# A Minibinder Against a Ferritin-like Protein from Oxalobacter

The target, a ferritin-like diiron domain-containing protein from Oxalobacter: MDIKGTKTEKNIIEAFINETQSALIYDYAAYRADVEGHNEIITKLRSSAAIRRGHAMGNMQLLQKNPLTDLSTNITRLNLQSAIATATRLYHDVYPKMAEIAREENLDDIANWFETLAKAERMEAKLYEEALKTLLD

The starting design, a 69-residue minibinder: SRREEYRKEFRKRIKEFDEAFDEFEDAMDKANDDDGFFSDDDADEIESLYDYLQDLLEIIWRLLFRIYQ

The predicted pose of the binder on its target:
Amino acid sequence: MDIKGTKTEKNIIEAFINETQSALIYDYAAYRADVEGHNEIITKLRSSAAIRRGHAMGNMQLLQKNPLTDLSTNITRLNLQSAIATATRLYHDVYPKMAEIAREENLDDIANWFETLAKAERMEAKLYEEALKTLLD
Amino acid sequence: SRREEYRKEFRKRIKEFDEAFDEFEDAMDKANDDDGFFSDDDADEIESLYDYLQDLLEIIWRLLFRIYQ
């Protein structure tokens, strides 16, 4: 089945984005409820977040097409390579530039946060690189 | 000054993260010097540092939430 270039592909991408954003919104709402002392609501919001992550996984399943749906393909290797590329771009380009801009705007706490996120992404990239080595061996 | 207290703690935790991150980098370099294979001791050290860094990251973003709440 080839959905590439279809309106349905675009709709699945939009659904994936909406579901991932909703999951994070519900997780943030749960954190807010915890701070405000609404304990019985926390569990409901976290459950809603988990449900939305499940929906996003389903949509990603439909989109995840490193070009072929051949079951003999090592999709884990391709996903690790994609994760490394994403983490590398974030730690090398995206977060350092965002931190620079935040400092120019005198938002030093936010700049420190972006710099910390860059280091966290570098840590993840190195661990993914090691995982890839063990998979290729 | 509650916000100021949170900012002081935030900066303190950022320093702790930076120090532990440097230790993580050193541990990764040491582990890779062993011809690319992690020993059990190297893997345990890296896992402990990773877990600690993840705990610090959670503390840091919760402090950020308090600062900008």
């Amino acid at each position: 089945m080839d959905i590439k270039g279809t309106k349905t592909e675009k709709n699945i991408i939009e659904a994936f984005i909406n579901e991932t954003q909703s999951a994070l919104i519900y997780d943030y709402a749960a954190y807010r409820a915890d701070v405000e002392g609404h304990n019985e609501i926390i569990t409901k919001l976290r459950s809603s977040a988990a449900i939305r992550r499940g929906h996003a996984m389903g949509n990603m399943q439909l989109l995840q097409k490193n070009p072929l749906t051949d079951l003999s393909t090592n999709i884990t290797r391709l996903n690790l390579q994609s994760a490394i590329a994403t983490a590398t771009r974030l730690y090398h380009d995206v977060y350092p530039k965002m931190a620079e801009i935040a400092r120019e705007e005198n938002l030093d706490d936010i700049a420190n946060w972006f710099e910390t996120l860059a280091k966290a992404e570098r840590m993840e990239a190195k661990l993914y690189e090691e995982a890839l080595k063990t998979l290729l061996d | 000054s509650r916000r100021e207290e949170y900012r002081k703690e935030f900066r303190k935790r950022i320093k702790e993260f930076d120090e532990a991150f440097d230790e993580f980098e050193d541990a990764m370099d040491k582990a890779n010097d062993d011809d690319g294979f992690f020993s059990d001791d190297d893997a345990d050290e890296i896992e402990s540092l990773y877990d600690y860094l993840q705990d610090l990251l959670e503390i840091i973003w919760r402090l950020l939430f308090r600062i900008y709440q």

The site is helical. Binder helix 1 runs along the target from D109 to E130, while helix 2 covers target W113, M123 and E124 and reaches a patch formed by target Y28, Y31, R32 and V35. Every structure, like every gain, loss or tie, is computed rather than measured. Each trial alters the current lead, the best design up to that point.

## The central face and its margins

Trial 1 makes L57V in helix 2, where the leucine rests against target W113. Once this mutation is in the sequence, predicted affinity is higher. Valine keeps that contact, while binder I14 moves from target T116 to N112, binder F17 gains target K119, and binder F37 reaches target D137. The shorter side chain may let the helices settle more comfortably. L57V is carried forward.

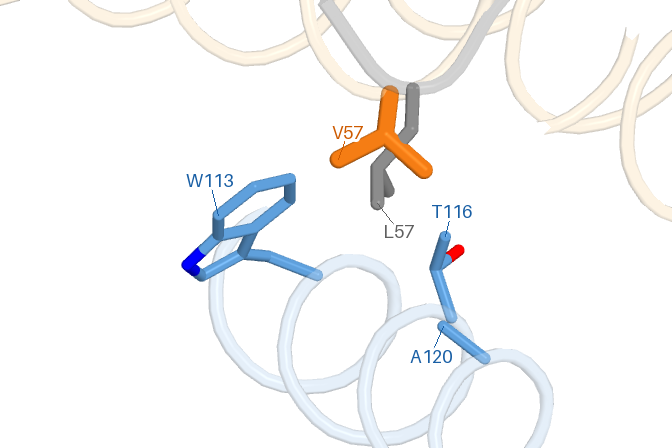
L57V, with the old side chain in gray, the new in orange, and target W113, T116 and A120 in blue. Each close-up shows one of several predicted models, with close polar atoms joined by dashes; the text goes by what most predictions agree on, which may be fewer bonds.

Trial 2, Y50R, replaces a helix 2 tyrosine that lies across target M123, E124 and L127 and hydrogen-bonds to E124. Against the current lead, it likely ties on binding and is not kept. Arginine loses E124 but retains M123 and L127, suggesting that its aliphatic stem can substitute for the ring.

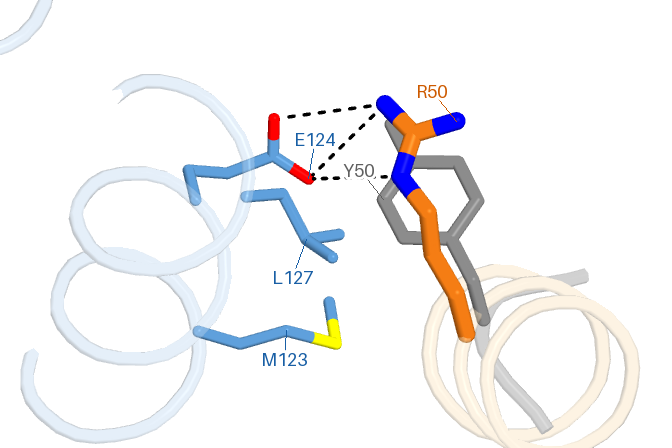
Y50R beside target M123, E124 and L127.

Trial 3 makes F10H in helix 1, where the phenylalanine leans on target D109. This binder is likely looser than the current lead. Histidine still meets D109, and binder R7 and L64 close in on it, but binder R11 loses its salt bridge there. Binder F17 and F65 also lose some packing, so the smaller, polar ring may disturb the wider fit.

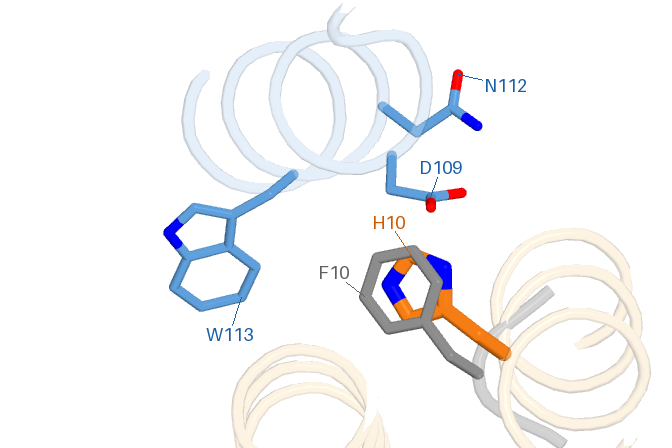
F10H with target D109, N112 and W113.

Trial 4, D34A, changes a loop aspartate with no lasting target contact. In its presence, predicted binding appears unaffected, and the lead stands. Alanine makes no steady contact either, so this charge seems to matter little.

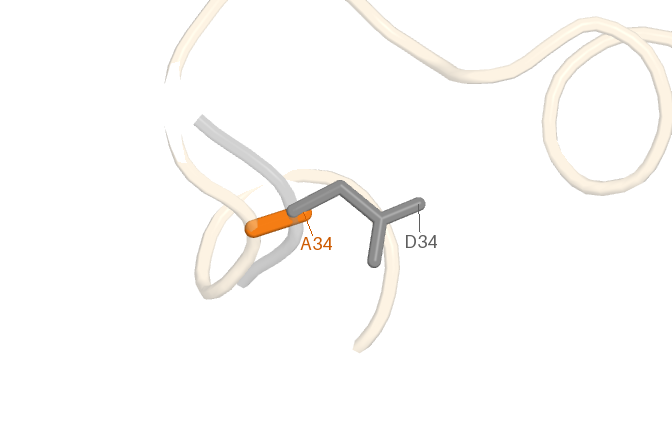
D34A, with no target residue near enough to be drawn.

## The tyrosine patch

Trial 5 makes F65M in helix 2, where the ring nestles among target Y28, Y31, R32 and V35. For this variant, binding probably deteriorates. Methionine reaches only the tyrosines, apparently lacking the breadth to cover the patch.

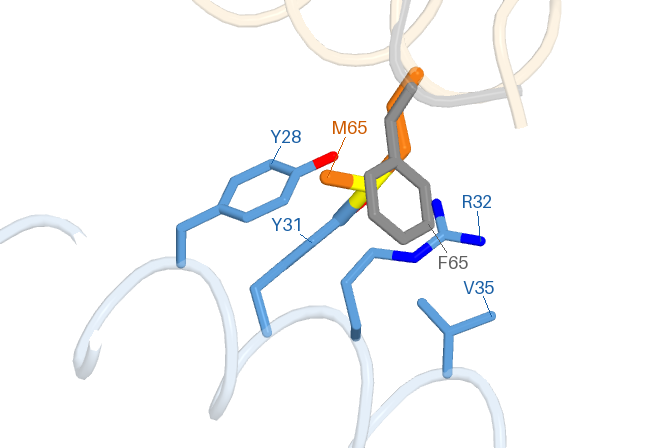
F65M among target Y28, Y31, R32 and V35.

Trial 6, R62W, replaces a helix 2 arginine that lies against target Y31 and hydrogen-bonds to it. The modelled complex is likely looser than with the current lead. Tryptophan only grazes Y31, and binder F17 loses target A120, although binder Y68 gains target D109. A rigid ring may be unable to follow the arginine's path.

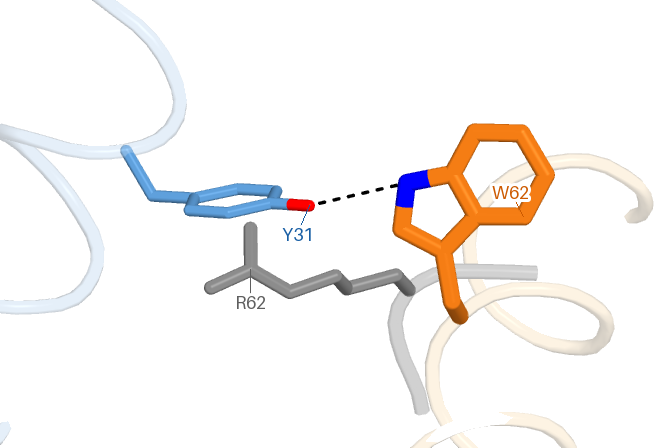
R62W next to target Y31.

## The loop and helix 1

Trial 7 combines F38R, R62I and Q69D. In the lead, loop residue F38 rests on target E130, R62 engages target Y31, and terminal Q69 brushes target R32. With these mutations in place, predicted affinity is much lower. The new arginine and aspartate form salt bridges with target E130 and R32 respectively, but isoleucine scarcely reaches Y31, and binder F37 leaves target D137. Exposed ion pairs may not repay lost packing, though no single mutation can be blamed.

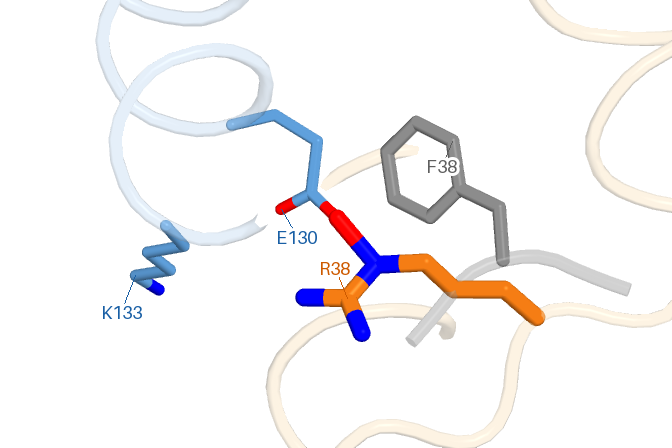
F38R near target E130 and K133.

Trial 8, F10A, removes the helix 1 ring that meets target D109. Against the current lead, it likely loses on binding. Alanine makes no steady contact, and binder R11 again loses its salt bridge, even as binder R7 and Y68 settle on D109. The ring may help organize this end of the interface.

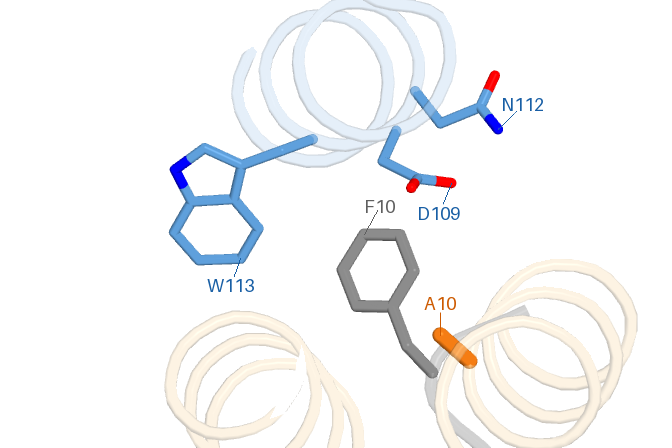
F10A with target D109, N112 and W113.

Trial 9 makes F37P in the loop, where the phenylalanine touches target D137. The resulting binder is likely tighter than the current lead and replaces it. Proline has no stable target contact, so contacts do not explain the gain; it may restrain the loop in a useful shape.

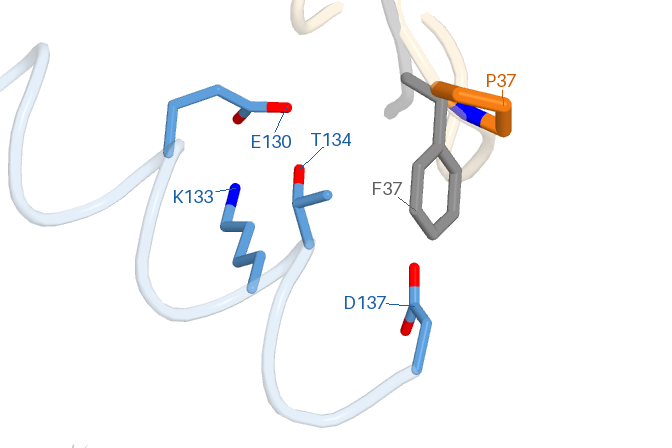
F37P near target E130, K133, T134 and D137.

Trial 10, F17H, alters a helix 1 ring spanning target T116, K119 and A120. With this mutation, predicted binding appears greatly diminished. Histidine retains only T116. The target's methyl groups and lysine stem probably suit a larger, nonpolar partner.

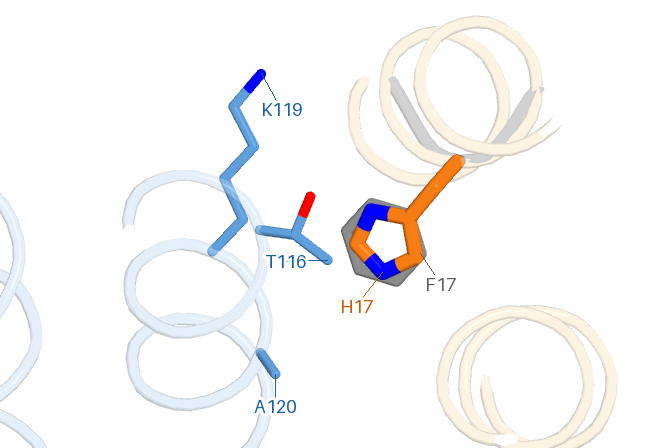
F17H against target T116, K119 and A120.

## The two ends of the site

Trial 11 makes R62K, replacing the arginine that contacts and hydrogen-bonds to target Y31. Binding probably persists unchanged, and the lead keeps arginine. Lysine lies against Y31 without the hydrogen bond, which suggests that the long, flexible chain matters more than the bond.

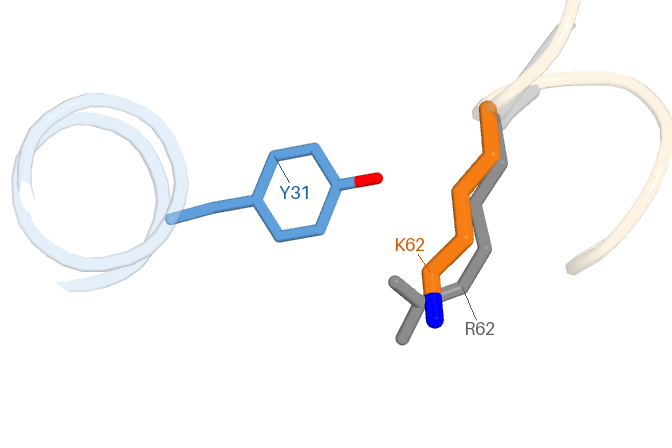
R62K next to target Y31.

Trial 12 combines R13K, N32R and R62K. In helix 1, R13 has no steady target partner and N32 only skims target E130 and K133; in helix 2, R62 engages target Y31. The modelled complex is likely tighter than with the current lead, and all three mutations are carried forward. Binder K13 stays free and K62 rests on Y31, while binder R32 forms salt bridges with target E129 and E130, despite the nearby positive charge of target K133. Since R62K alone ties, these bridges are the plausible cause, though this trial does not isolate them.

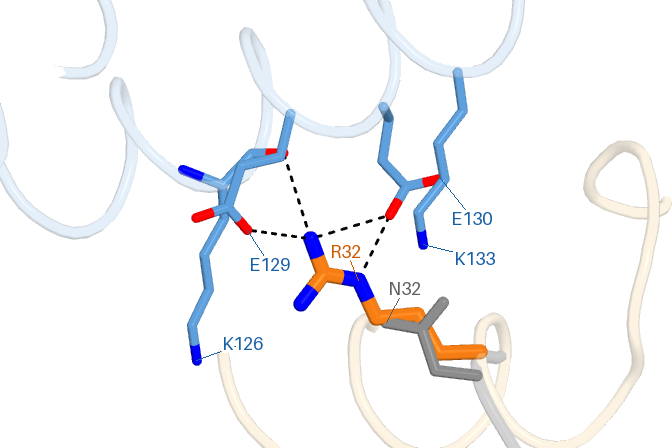
N32R facing target K126, E129, E130 and K133.

Trial 13 applies F10A to the new lead, whose ring still lies on target D109. Once alanine is in the sequence, expected affinity is far lower. Position 10 loses contact and binder F17 leaves target A120. Added packing by binder R7 and Y68 around D109 apparently cannot replace the ring.

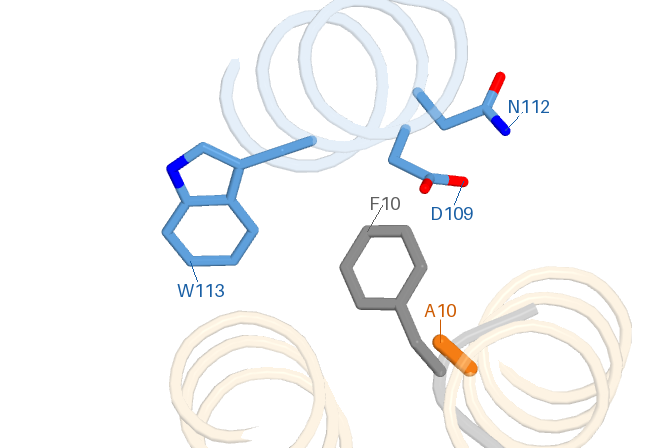
F10A beside target D109, N112 and W113.

Trial 14 combines D33A, E58D and F65G. Binder D33 in helix 1 and E58 in helix 2 lack steady contacts, whereas F65 covers the target's tyrosine patch. Against the current lead, the variant likely loses heavily on binding. None of the new residues holds the target, though binder Y68 gains target I110. The missing ring is the likeliest cause, and glycine may also weaken the helix, but the effects are not separated.

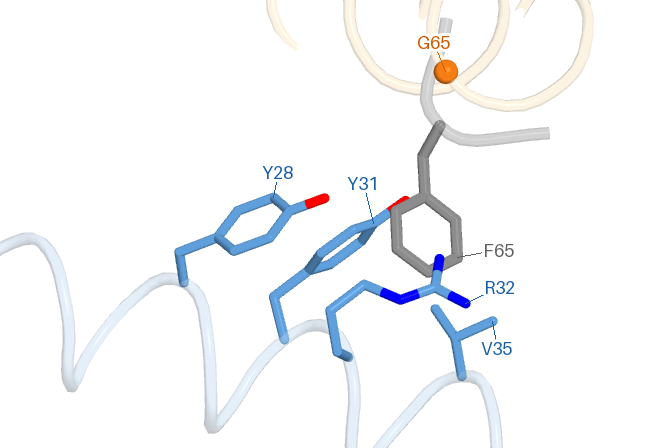
F65G with target Y28, Y31, R32 and V35.

## The aromatic surface under helix 2

Trial 15, V57L, restores leucine where the binder's valine touches target W113. This binder is likely looser than the current lead. Leucine also meets W113, while binder I14 regains target T116 and binder Y68 reaches target I110. Together with trial 1, this suggests that a compact side chain seats the helices better, whatever contacts the larger one adds.

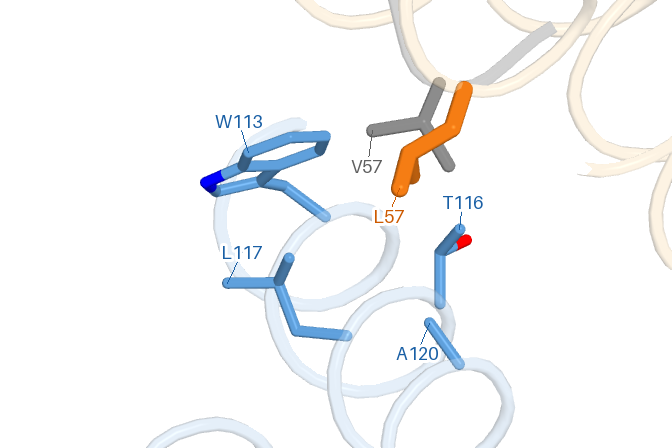
V57L among target W113, T116, L117 and A120.

Trial 16 makes F65D, replacing the ring that covers target Y28, Y31, R32 and V35. In its presence, predicted binding appears sharply diminished. Aspartate touches and hydrogen-bonds to the tyrosines and pairs with target R32, but V35 is uncovered and the binder shifts position. These polar bonds probably cannot offset lost hydrophobic burial and the cost of desolvating a charge.

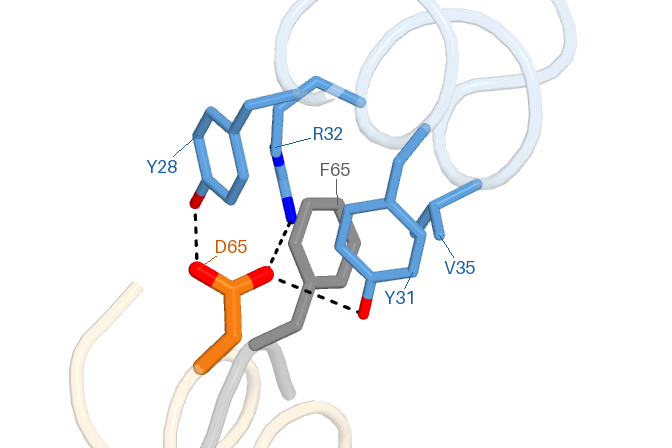
F65D among target Y28, Y31, R32 and V35.

## The charged rim

Trial 17, R32L, replaces the binder arginine paired with target E129 and E130. For this variant, binding probably deteriorates severely. Leucine merely brushes E130, although binder Q54 gains target M123. This single change supports the inference that the arginine's salt bridges drive the gain in trial 12.

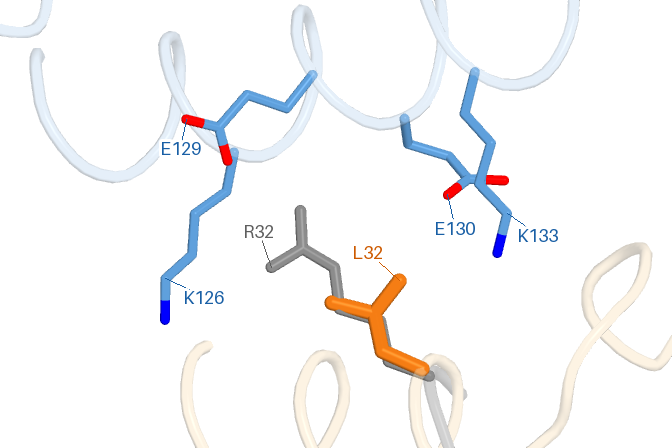
Binder R32L facing target K126, E129, E130 and K133.

Trial 18 makes E25W in helix 1, where the glutamate forms salt bridges with target R122 and K126. The modelled complex is likely far looser than with the current lead. Tryptophan lies against the same residues but cannot balance their charge. Its bulk may also displace neighbours: binder F21 loses target R122, and binder R32 loses target E129.

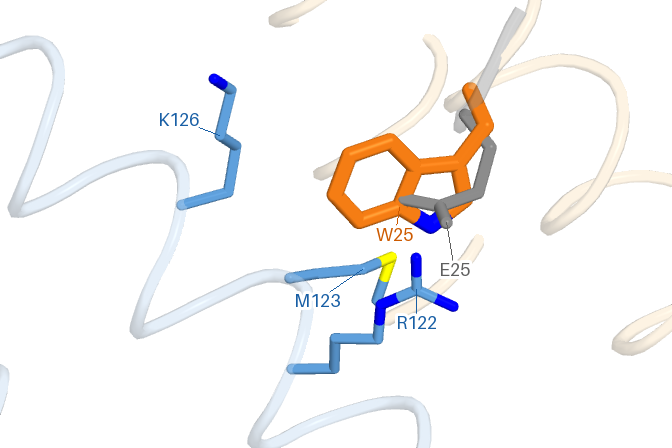
E25W beside target R122, M123 and K126.

Trial 19 combines R32A, I46Q and F65E. Binder R32 pairs with target E129 and E130, I46 in helix 2 grazes target L127, and F65 covers the tyrosine patch. With these mutations in the sequence, predicted affinity is much lower. Alanine makes no steady contact, glutamine hardly reaches E130, and glutamate hydrogen-bonds to target Y31 and pairs with target R32. Binder R11 and F38 also lose their partners. Earlier trials implicate positions 32 and 65, but their shares here are unknown.

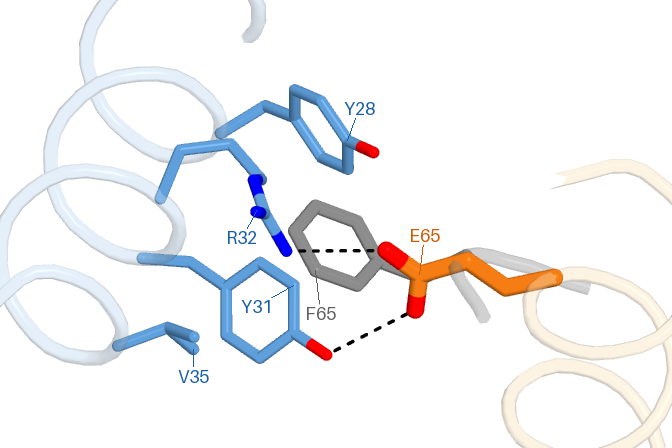
F65E among target Y28, Y31, R32 and V35.

## The interface as a whole

The best design is that of trial 12, carrying R13K, N32R, F37P, L57V and R62K. It is predicted to bind far better than the start, and its interface is modelled with confidence.

Its sequence: SRREEYRKEFRKKIKEFDEAFDEFEDAMDKARDDDGPFSDDDADEIESLYDYLQDLVEIIWKLLFRIYQ

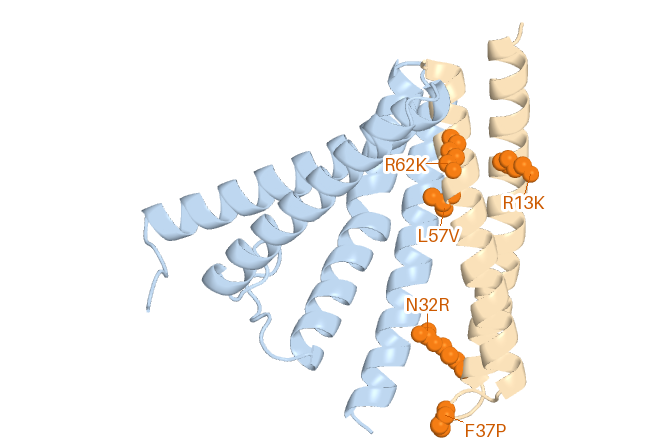
The final complex, with the target in pale blue, the binder in pale orange, and side chains that differ from the start as orange spheres.

The predictions favor phenylalanine at binder positions 10, 17 and 65, set respectively against target D109, the T116–A120 surface and the tyrosine patch. Beside target W113 they prefer valine to leucine at binder position 57, and along target Y31 a flexible arginine or lysine at position 62. At the rim they favor complementary charges: binder E25 for target R122 and K126, and binder R32 for target E129 and E130. Proline suits loop position 37, while binder positions 34 and 50 tolerate the substitutions tried.

The predictions disfavor shrinking those three phenylalanines or making them polar, even when new hydrogen bonds or salt bridges result. They also disfavor tryptophan at binder position 62, and hydrophobic side chains in place of the paired charges at 25 and 32.